# A nanobody against a methyltransferase type 11 domain-containing protein

The surface covered by this nanobody lay mostly on a helix near the N-terminus of the target, a methyltransferase type 11 domain-containing protein from hard ticks (Ixodidae). It continued across the following loop to the edge of a strand.

Target sequence: MNLKVLDLLQMAFAPMPTEDQQFLDLGCGTGDFTRGWHLPRCAPCRRLVAVDASEEMLAYARENCAHPGIEYDHLSVGNDVTEFVAKHGQFARVYSFFCLNWLKDQAKAMKNVSRLLLPSGECLLVFPA

Starting nanobody: QVQLVESGGGLVQAGASLRLSCAASGSYRENSDGFRGWYRQAPGKQRELVAAIQLKESTENYADSVKGRFTISRDRAKNMVYLQMNSLKPEDTAVYYCNFGLFKDEIIYDSWGQGTQVTVSS

Predicted complex (target, then binder):
């Protein structure tokens, strides 16, 4: 995906970020995209929570892509998200770049995304072509 | 500094065509690395990209739901942006917003119009 196309897509979010919001990055991998592209576009939000199902990827991200505005944590969005929501609360925005297509049941994944979102929350879910 | 005014919306029957216009006023550098876009928001849904043109590359991007039916264009001399909407469907019913933006490494500036209503009856 061209980074300019991602910017065109993310510009659809209606409200500008505010300091009392938190945002979620589903499938952050090594954290390079999260730190380099995603975080600057979330300012001035309270924090960006970046998650991946792979503990190995999270270990790399914490070591190499740490930032005070990013909290890295484990989540497999294909599973039950109840404990994650209890821990973090819900999000004003949920982003997912190229990770939801690996799920066998996309309807379940979309239900879980809905549970991660505040009632007025918005999402940007990008799938491979 | 840039003010945007959309026009051309209205109530039409399915299968009809409409042409939306976006007039921009104020100072602007023509060769900036930016874009011109149309977005829409239907009742109860979040706003979504419809079509955009990247100014430097002249690349056009369309939402899958409108490919082949909608065409974005611009008049550089008049600082106008258009959206030709053919074969309209009820699911195209939304408020359409024009957006002028810049691509930058750290900050993306944008300007939005107030929107124009398009309603497509079955």
């Amino acid at each position: 995906m061209n980074l300019k196309v991602l910017d065109l897509l993310q510009m659809a979010f209606a409200p500008m970020p505010t300091e009392d919001q938190q945002f979620l990055d589903l499938g952050c991998g090594t954290g390079d995209f999260t730190r380099g592209w995603h975080l600057p576009r979330c300012a001035p939000c309270r924090r960006l929570v970046a998650v991946d199902a792979s503990e190995e990827m999270l270990a790399y991200a914490r070591e190499n892509c740490a930032h005070p505005g990013i909290e890295y944590d484990h989540l497999s969005v294909g599973n039950d998200v109840t404990e994650f929501v209890a821990k973090h609360g819900q999000f004003a925005r949920v982003y997912s770049f190229f990770c939801l297509n690996w799920l066998k049941d996309q309807a379940k994944a979309m239900k879980n995304v809905s549970r991660l979102l505040l009632p007025s929350g918005e999402c940007l879910l990008v799938f491979p072509a | 500094q840039v003010q945007l005014v959309e026009s051309g919306g209205g109530l039409v029957q399915a299968g009809a065509s409409l042409r939306l216009s976006c007039a921009a006023s104020g100072s602007y550098r023509e060769n900036s690395d930016g874009f011109r876009g149309w977005y829409r928001q239907a009742p109860g849904k979040q706003r979504e990209l419809v079509a955009a043109i990247q100014l430097k590359e002249s690349t056009e991007n369309y939402a899958d739901s409108v490919k082949g039916r909608f065409t974005i264009s611009r008049d550089r001399a008049k600082n106008m942006v258009y959206l030709q909407m053919n074969s309209l469907k009820p699911e195209d019913t939304a408020v359409y917003y024009c957006n002028f933006g810049l691509f930058k490494d750290e900050i993306i500036y944008d300007s939005w119009g107030q929107g124009t209503q398009v309603t497509v009856s079955s």

The target's helix presented the charged K4 and D7 beside the nonpolar V5, L8, L9, M11 and A12. F13 lay in the loop, and E122 and C123 in the strand. Numbering runs sequentially along each chain and follows no antibody scheme.

All structures and changes in binding described here came from computation, and none was checked by experiment. Each step made substitutions in the incumbent, the best nanobody up to that point.

## Step 1: D to E at position 33, E to L at position 106

The variant was predicted to bind far worse than the starting design. In CDR1, D33 had formed a salt bridge with target K4, while E106 in CDR3 had no lasting contact. Glutamate kept the charge but lengthened the side chain, which may have spoiled the pairing. No reliable complex emerged to test that idea.

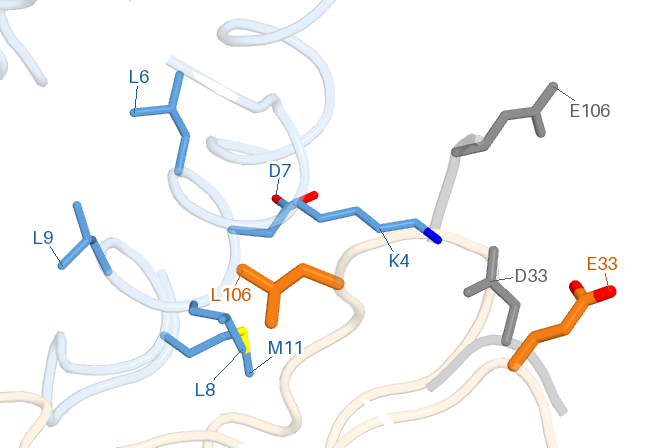
The substitutions at 33 and 106 are overlaid on the earlier pose near target K4, D7, L8 and M11, with old side chains gray, new ones orange and target residues blue. In every panel, a dashed line is a polar contact in that particular model; some don't hold up in repeat predictions, and the text doesn't count them.

## Step 2: D to W at position 33, I to R at position 108

Predicted affinity fell sharply. Tryptophan could not replace the charge pairing with target K4, and arginine put a charge where CDR3's I108 had rested against target D7 and M11. Either could have hurt, but the variant's placement was too uncertain to say.

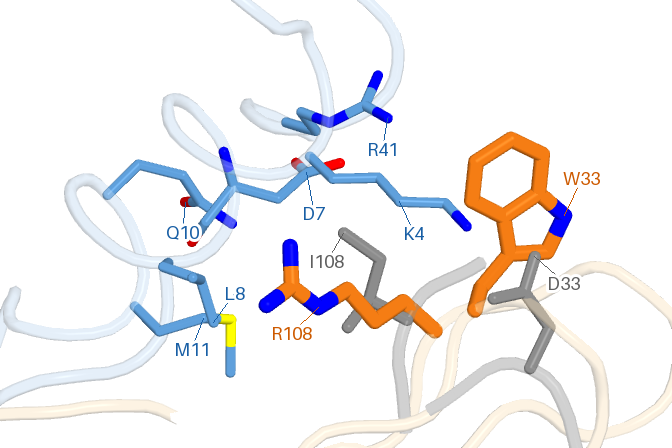
W33 and R108 are superimposed on the earlier pose near target K4, D7 and M11.

## Step 3: D to R at position 33, A to V at position 52

This pair was also predicted to bind far worse. Arginine brought a positive charge to the position facing target K4, where repulsion would be expected, and valine enlarged a CDR2 residue touching target L8. No dependable pose was found, and the starting design remained the incumbent.

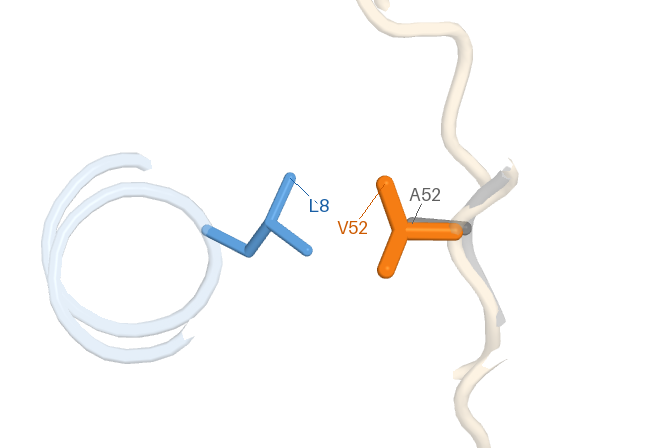
A to V at position 52 is shown on the earlier pose beside target L8.

## Step 4: I to W at position 108, D to Q at position 110

Predicted affinity rose, and both substitutions were carried forward. W108 kept isoleucine's packing against target D7 and M11 and added a hydrogen bond to D7, which its ring NH can donate. Q110, also in CDR3, lay against M11 as the aspartate had, and shedding a charge beside methionine may have helped. Elsewhere in the binder, F35 reached target M11 and F103 lost touch with target D7. Neither substitution could be credited alone.

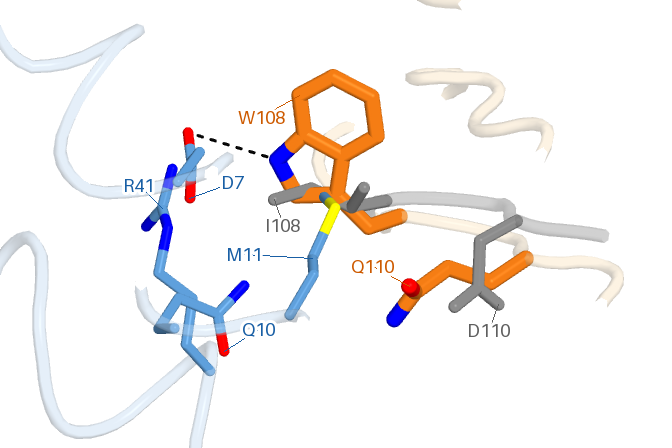
W108 and Q110 appear with target D7, Q10, M11 and R41.

## Step 5: Q to Y at position 54, S to G at position 58

The variant was predicted to bind much worse than the new incumbent. Q54 had packed against target K4, whereas S58 had no persistent contact. Tyrosine added a bulky, polar-tipped ring and glycine may have loosened CDR2, but without a trustworthy pose the cause stayed open.

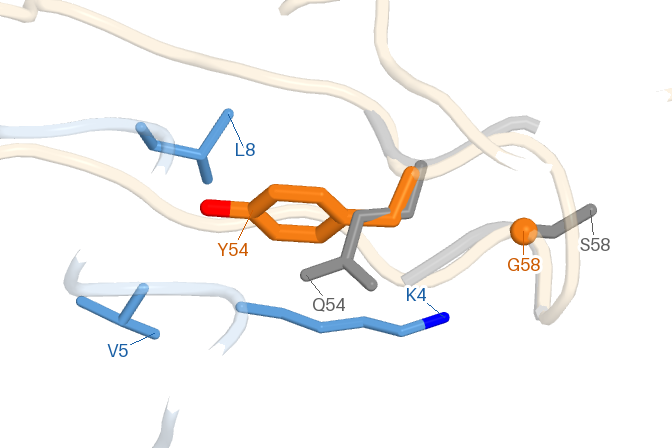
Y54 and G58 are placed on the earlier pose near target K4, V5 and L8.

## Step 6: E to D at position 57, N to D at position 61

A steep fall in predicted affinity followed. In CDR2, E57 had made a salt bridge with target K4, and N61 had touched target L8. The shorter aspartate might have struggled to reach the lysine, and a charge beside leucine could be costly. Neither inference could be checked, as the complex was not modelled with confidence.

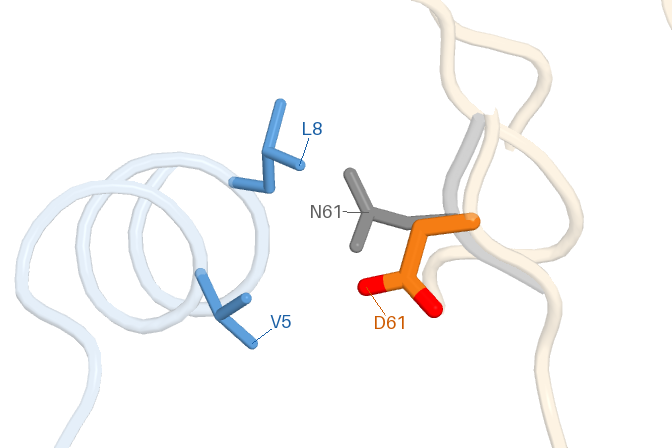
N to D at position 61 is overlaid on the earlier pose by target V5 and L8.

## Step 7: F to L at position 35, N to R at position 61

These substitutions were predicted to bind worse. In the incumbent, CDR1's F35 had covered target L8 and M11, and N61 had touched L8. The variant settled into a different pose, with L35 against target T82, E83 and A86 and R61 salt-bridged to E83. These contacts reflected a move to another surface and did not strengthen the original site.

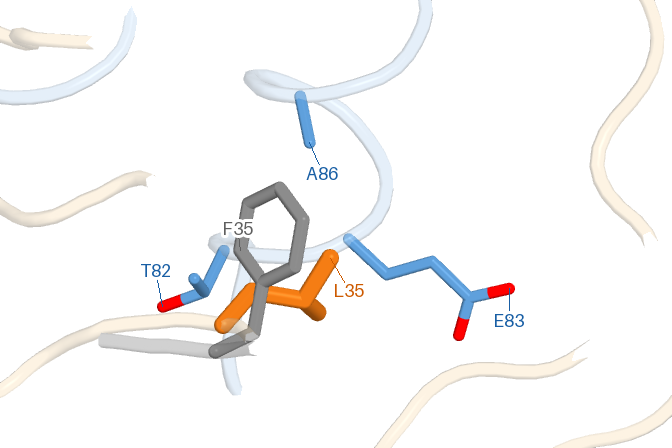
F to L at position 35 is shown near target T82, E83 and A86, with the old binder superimposed on the new pose.

## Step 8: E to D at position 57, N to Q at position 99

Predicted affinity dropped a long way. Target K4's partner at 57 was shortened again, this time alongside a longer residue at CDR3 position 99, which had only grazed target M11. No credible pose resulted. A repeat loss cast suspicion on D57 without isolating it.

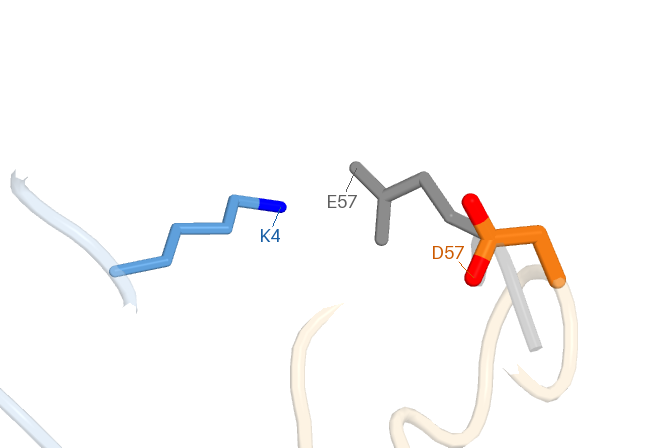
E to D at position 57 is drawn on the earlier pose next to target K4.

## Step 9: Q to L at position 54, W to V at position 108

The variant was predicted to bind better and became the incumbent, with Q110 retained. Where glutamine had packed only against target K4, L54 reached L8 too. Leucine plausibly suited both that nonpolar neighbor and the hydrocarbon stem of the lysine. V108 still covered target D7 and M11, so the tryptophan's hydrogen bond appeared dispensable.

Around them, the binder's E57 and F103 gained packing against target K4, and F103 regained D7. Its Y39 drew away from target M11, and its N61 from target L8. The gain belonged to the pair as a whole.

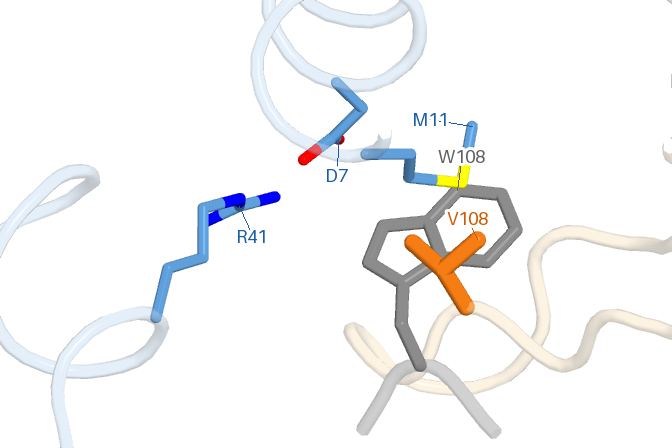
W to V at position 108 is shown with target D7, M11 and R41.

## Step 10: L to F at position 54, F to Y at position 103

Predicted affinity fell. F54 extended leucine's coverage of target K4 and L8 to V5, and Y103 in CDR3 added a hydrogen bond to target D7. However, Y103 gave up phenylalanine's packing against K4, as did the binder's E57, and V108 left D7. The new contacts apparently did not repay those losses.

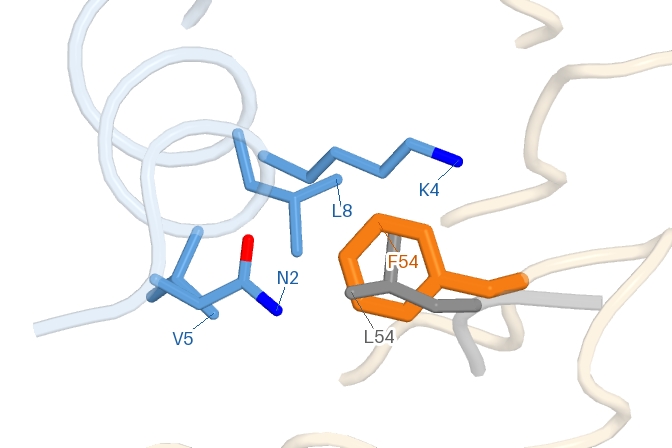
L to F at position 54 is shown among target N2, K4, V5 and L8.

## Step 11: L to T at position 54, F to Y at position 103

This version was predicted to bind far worse. T54 only brushed target K4 and no longer reached L8. Y103 lay against K4 and hydrogen-bonded to target D7, while the binder again lost the packing of E57 on K4 and V108 on D7. Binder Y39 and N61 recovered their earlier contacts. Since this variant differed from the previous one only at 54, a large nonpolar residue seemed to serve better there than a small polar one.

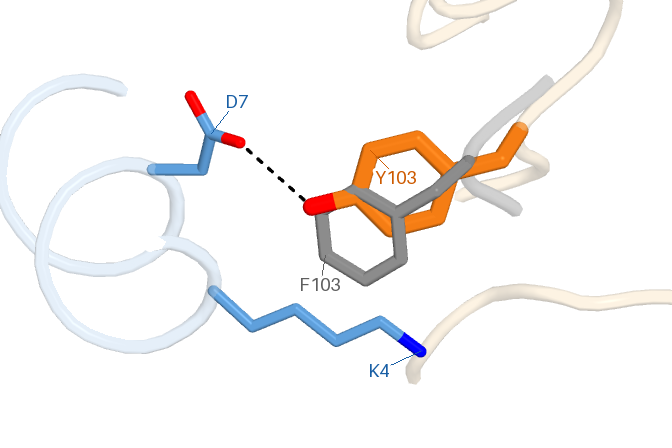
F to Y at position 103 appears beside target K4 and D7.

## Step 12: L to R at position 54, N to F at position 61

Here predicted affinity plunged. Arginine replaced the leucine spanning target K4 and L8, putting like charges close together. Phenylalanine enlarged a residue that had only skimmed target V5 and L8. Repulsion and crowding were both plausible, but no well-defined complex was available to distinguish them.

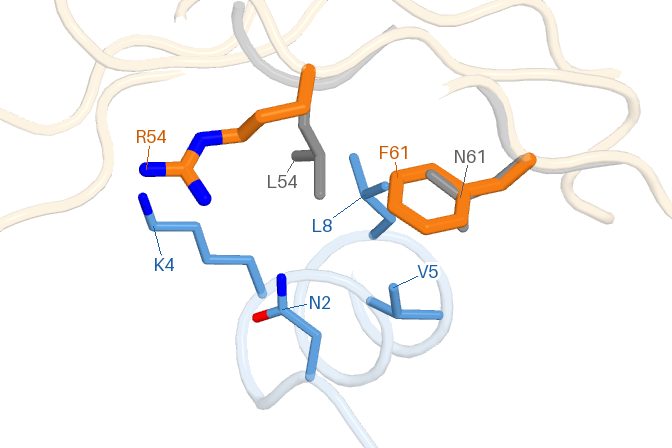
R54 and F61 are overlaid on the earlier pose near target N2, K4, V5 and L8.

## Step 13: A to W at position 52, F to W at position 103

Predicted affinity was essentially unchanged, and the incumbent stayed. W52 touched target V5 as well as alanine's partner L8. W103 packed against target K4 and L8 and hydrogen-bonded to D7, where phenylalanine had simply packed against K4 and D7. Meanwhile, binder L54 lost L8, and E57 lost all contact with K4, including its salt bridge. The large rings seemed to trade one set of interactions for another.

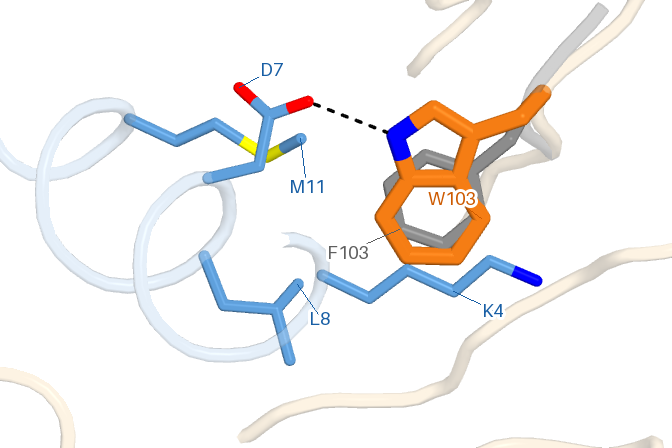
F to W at position 103 is shown with target K4, D7, L8 and M11.

## Step 14: L to E at position 54, V to F at position 108

The pair was predicted to bind much worse, and its pose was uncertain. Glutamate might have paired with target K4, but it removed leucine's nonpolar cover for L8. Phenylalanine replaced the valine against target D7 and M11. Bulk alone was a weak explanation, since tryptophan had fitted there earlier.

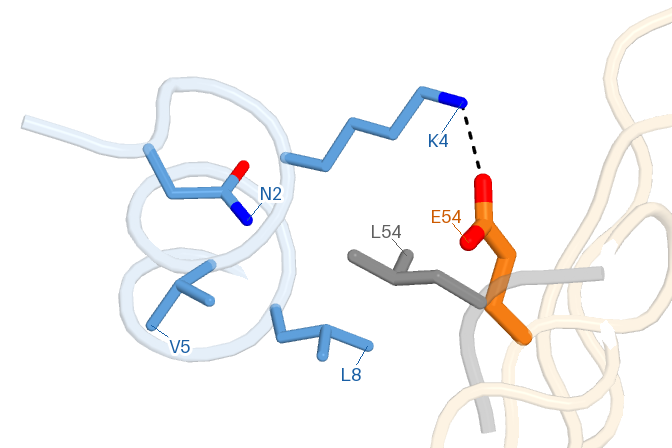
L to E at position 54 is shown among target N2, K4, V5 and L8.

## Step 15: N to Q at position 61, F to Q at position 103

Predicted affinity fell heavily. Q61 settled against target V5 and L8, which asparagine had hardly reached, but Q103 kept only a faint contact with target K4 and D7. Binder R47 gained packing against target A12 and lost its hydrogen bond to the F13 backbone. Losing the broad aromatic face at 103 was a plausible cause, though not an isolated one.

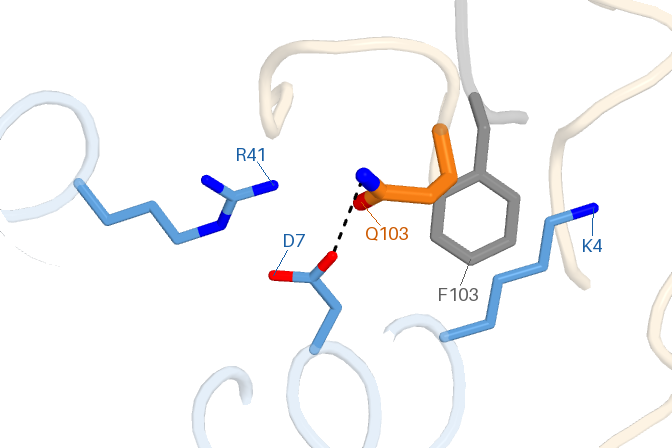
F to Q at position 103 is drawn with target K4, D7 and R41.

## Step 16: E to N at position 57, F to Y at position 103

The variant was predicted to bind far worse. Neutral N57 lost both the salt bridge and the packing with target K4. Y103 kept phenylalanine's contacts and hydrogen-bonded to target D7, yet binder L54 left K4 and V108 left D7. Binder Y39 and N61 regained target M11 and L8, respectively, but this apparently could not offset the thinner coverage of K4.

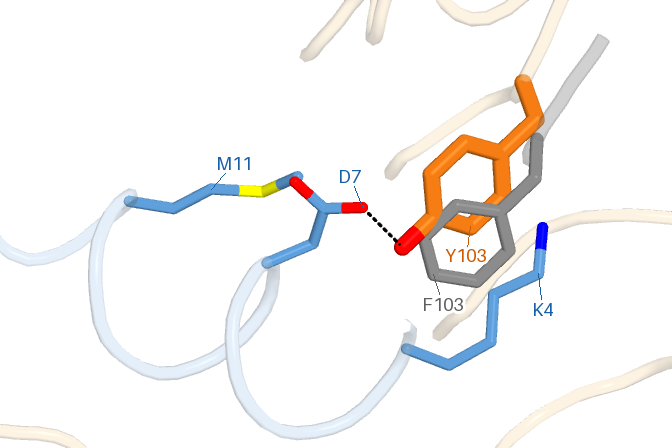
F to Y at position 103 is shown near target K4, D7 and M11.

## The resulting design

The best design was the incumbent from step 9, which differed from the start by Q to L at position 54, I to V at position 108 and D to Q at position 110. It was predicted to bind far better than the starting nanobody, with moderate confidence in the modelled interface.

Final nanobody: QVQLVESGGGLVQAGASLRLSCAASGSYRENSDGFRGWYRQAPGKQRELVAAILLKESTENYADSVKGRFTISRDRAKNMVYLQMNSLKPEDTAVYYCNFGLFKDEIVYQSWGQGTQVTVSS

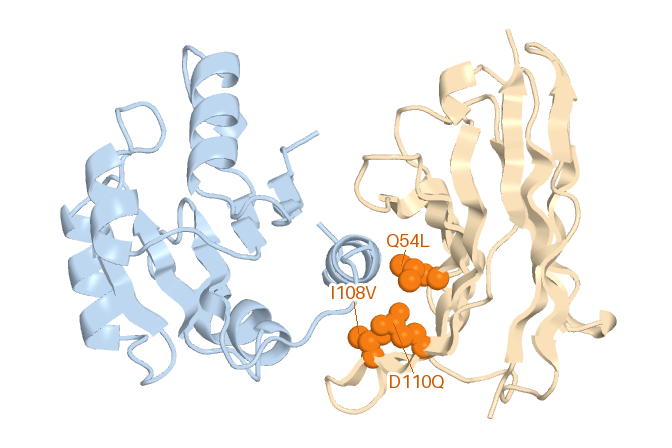
The whole final complex is shown with the target pale blue, the binder pale orange and the side chains that differ from the start as orange spheres.

## What this target wants from a binder

The predictions favored nonpolar cover along the target's helix, with acidic partners for its K4. Binder F35, A52 and L54 covered target L8, while F35, V108 and neutral Q110 met target M11. Binder D33 and E57 paired with K4, and L54 and F103 packed against it. Leucine was favored at 54 and an aromatic ring at 103, while valine sufficed at 108.

The binder's framework carried the rest, although it was never varied. Y39 hydrogen-bonded to the backbone of target L8, R47 to that of A12 and F13, and Q46 to that of C123, while L49 packed against target L9.

The predictions argued against replacing D33, shortening E57, or putting a charged or small polar residue at 54. Losing E57's salt bridge was tolerated only alongside tryptophans at 52 and 103. A hydrogen bond to target D7 was no guarantee of improvement, as every Y103 variant made one and was predicted to bind worse. Because substitutions always came in pairs, these preferences remained inferences about individual positions.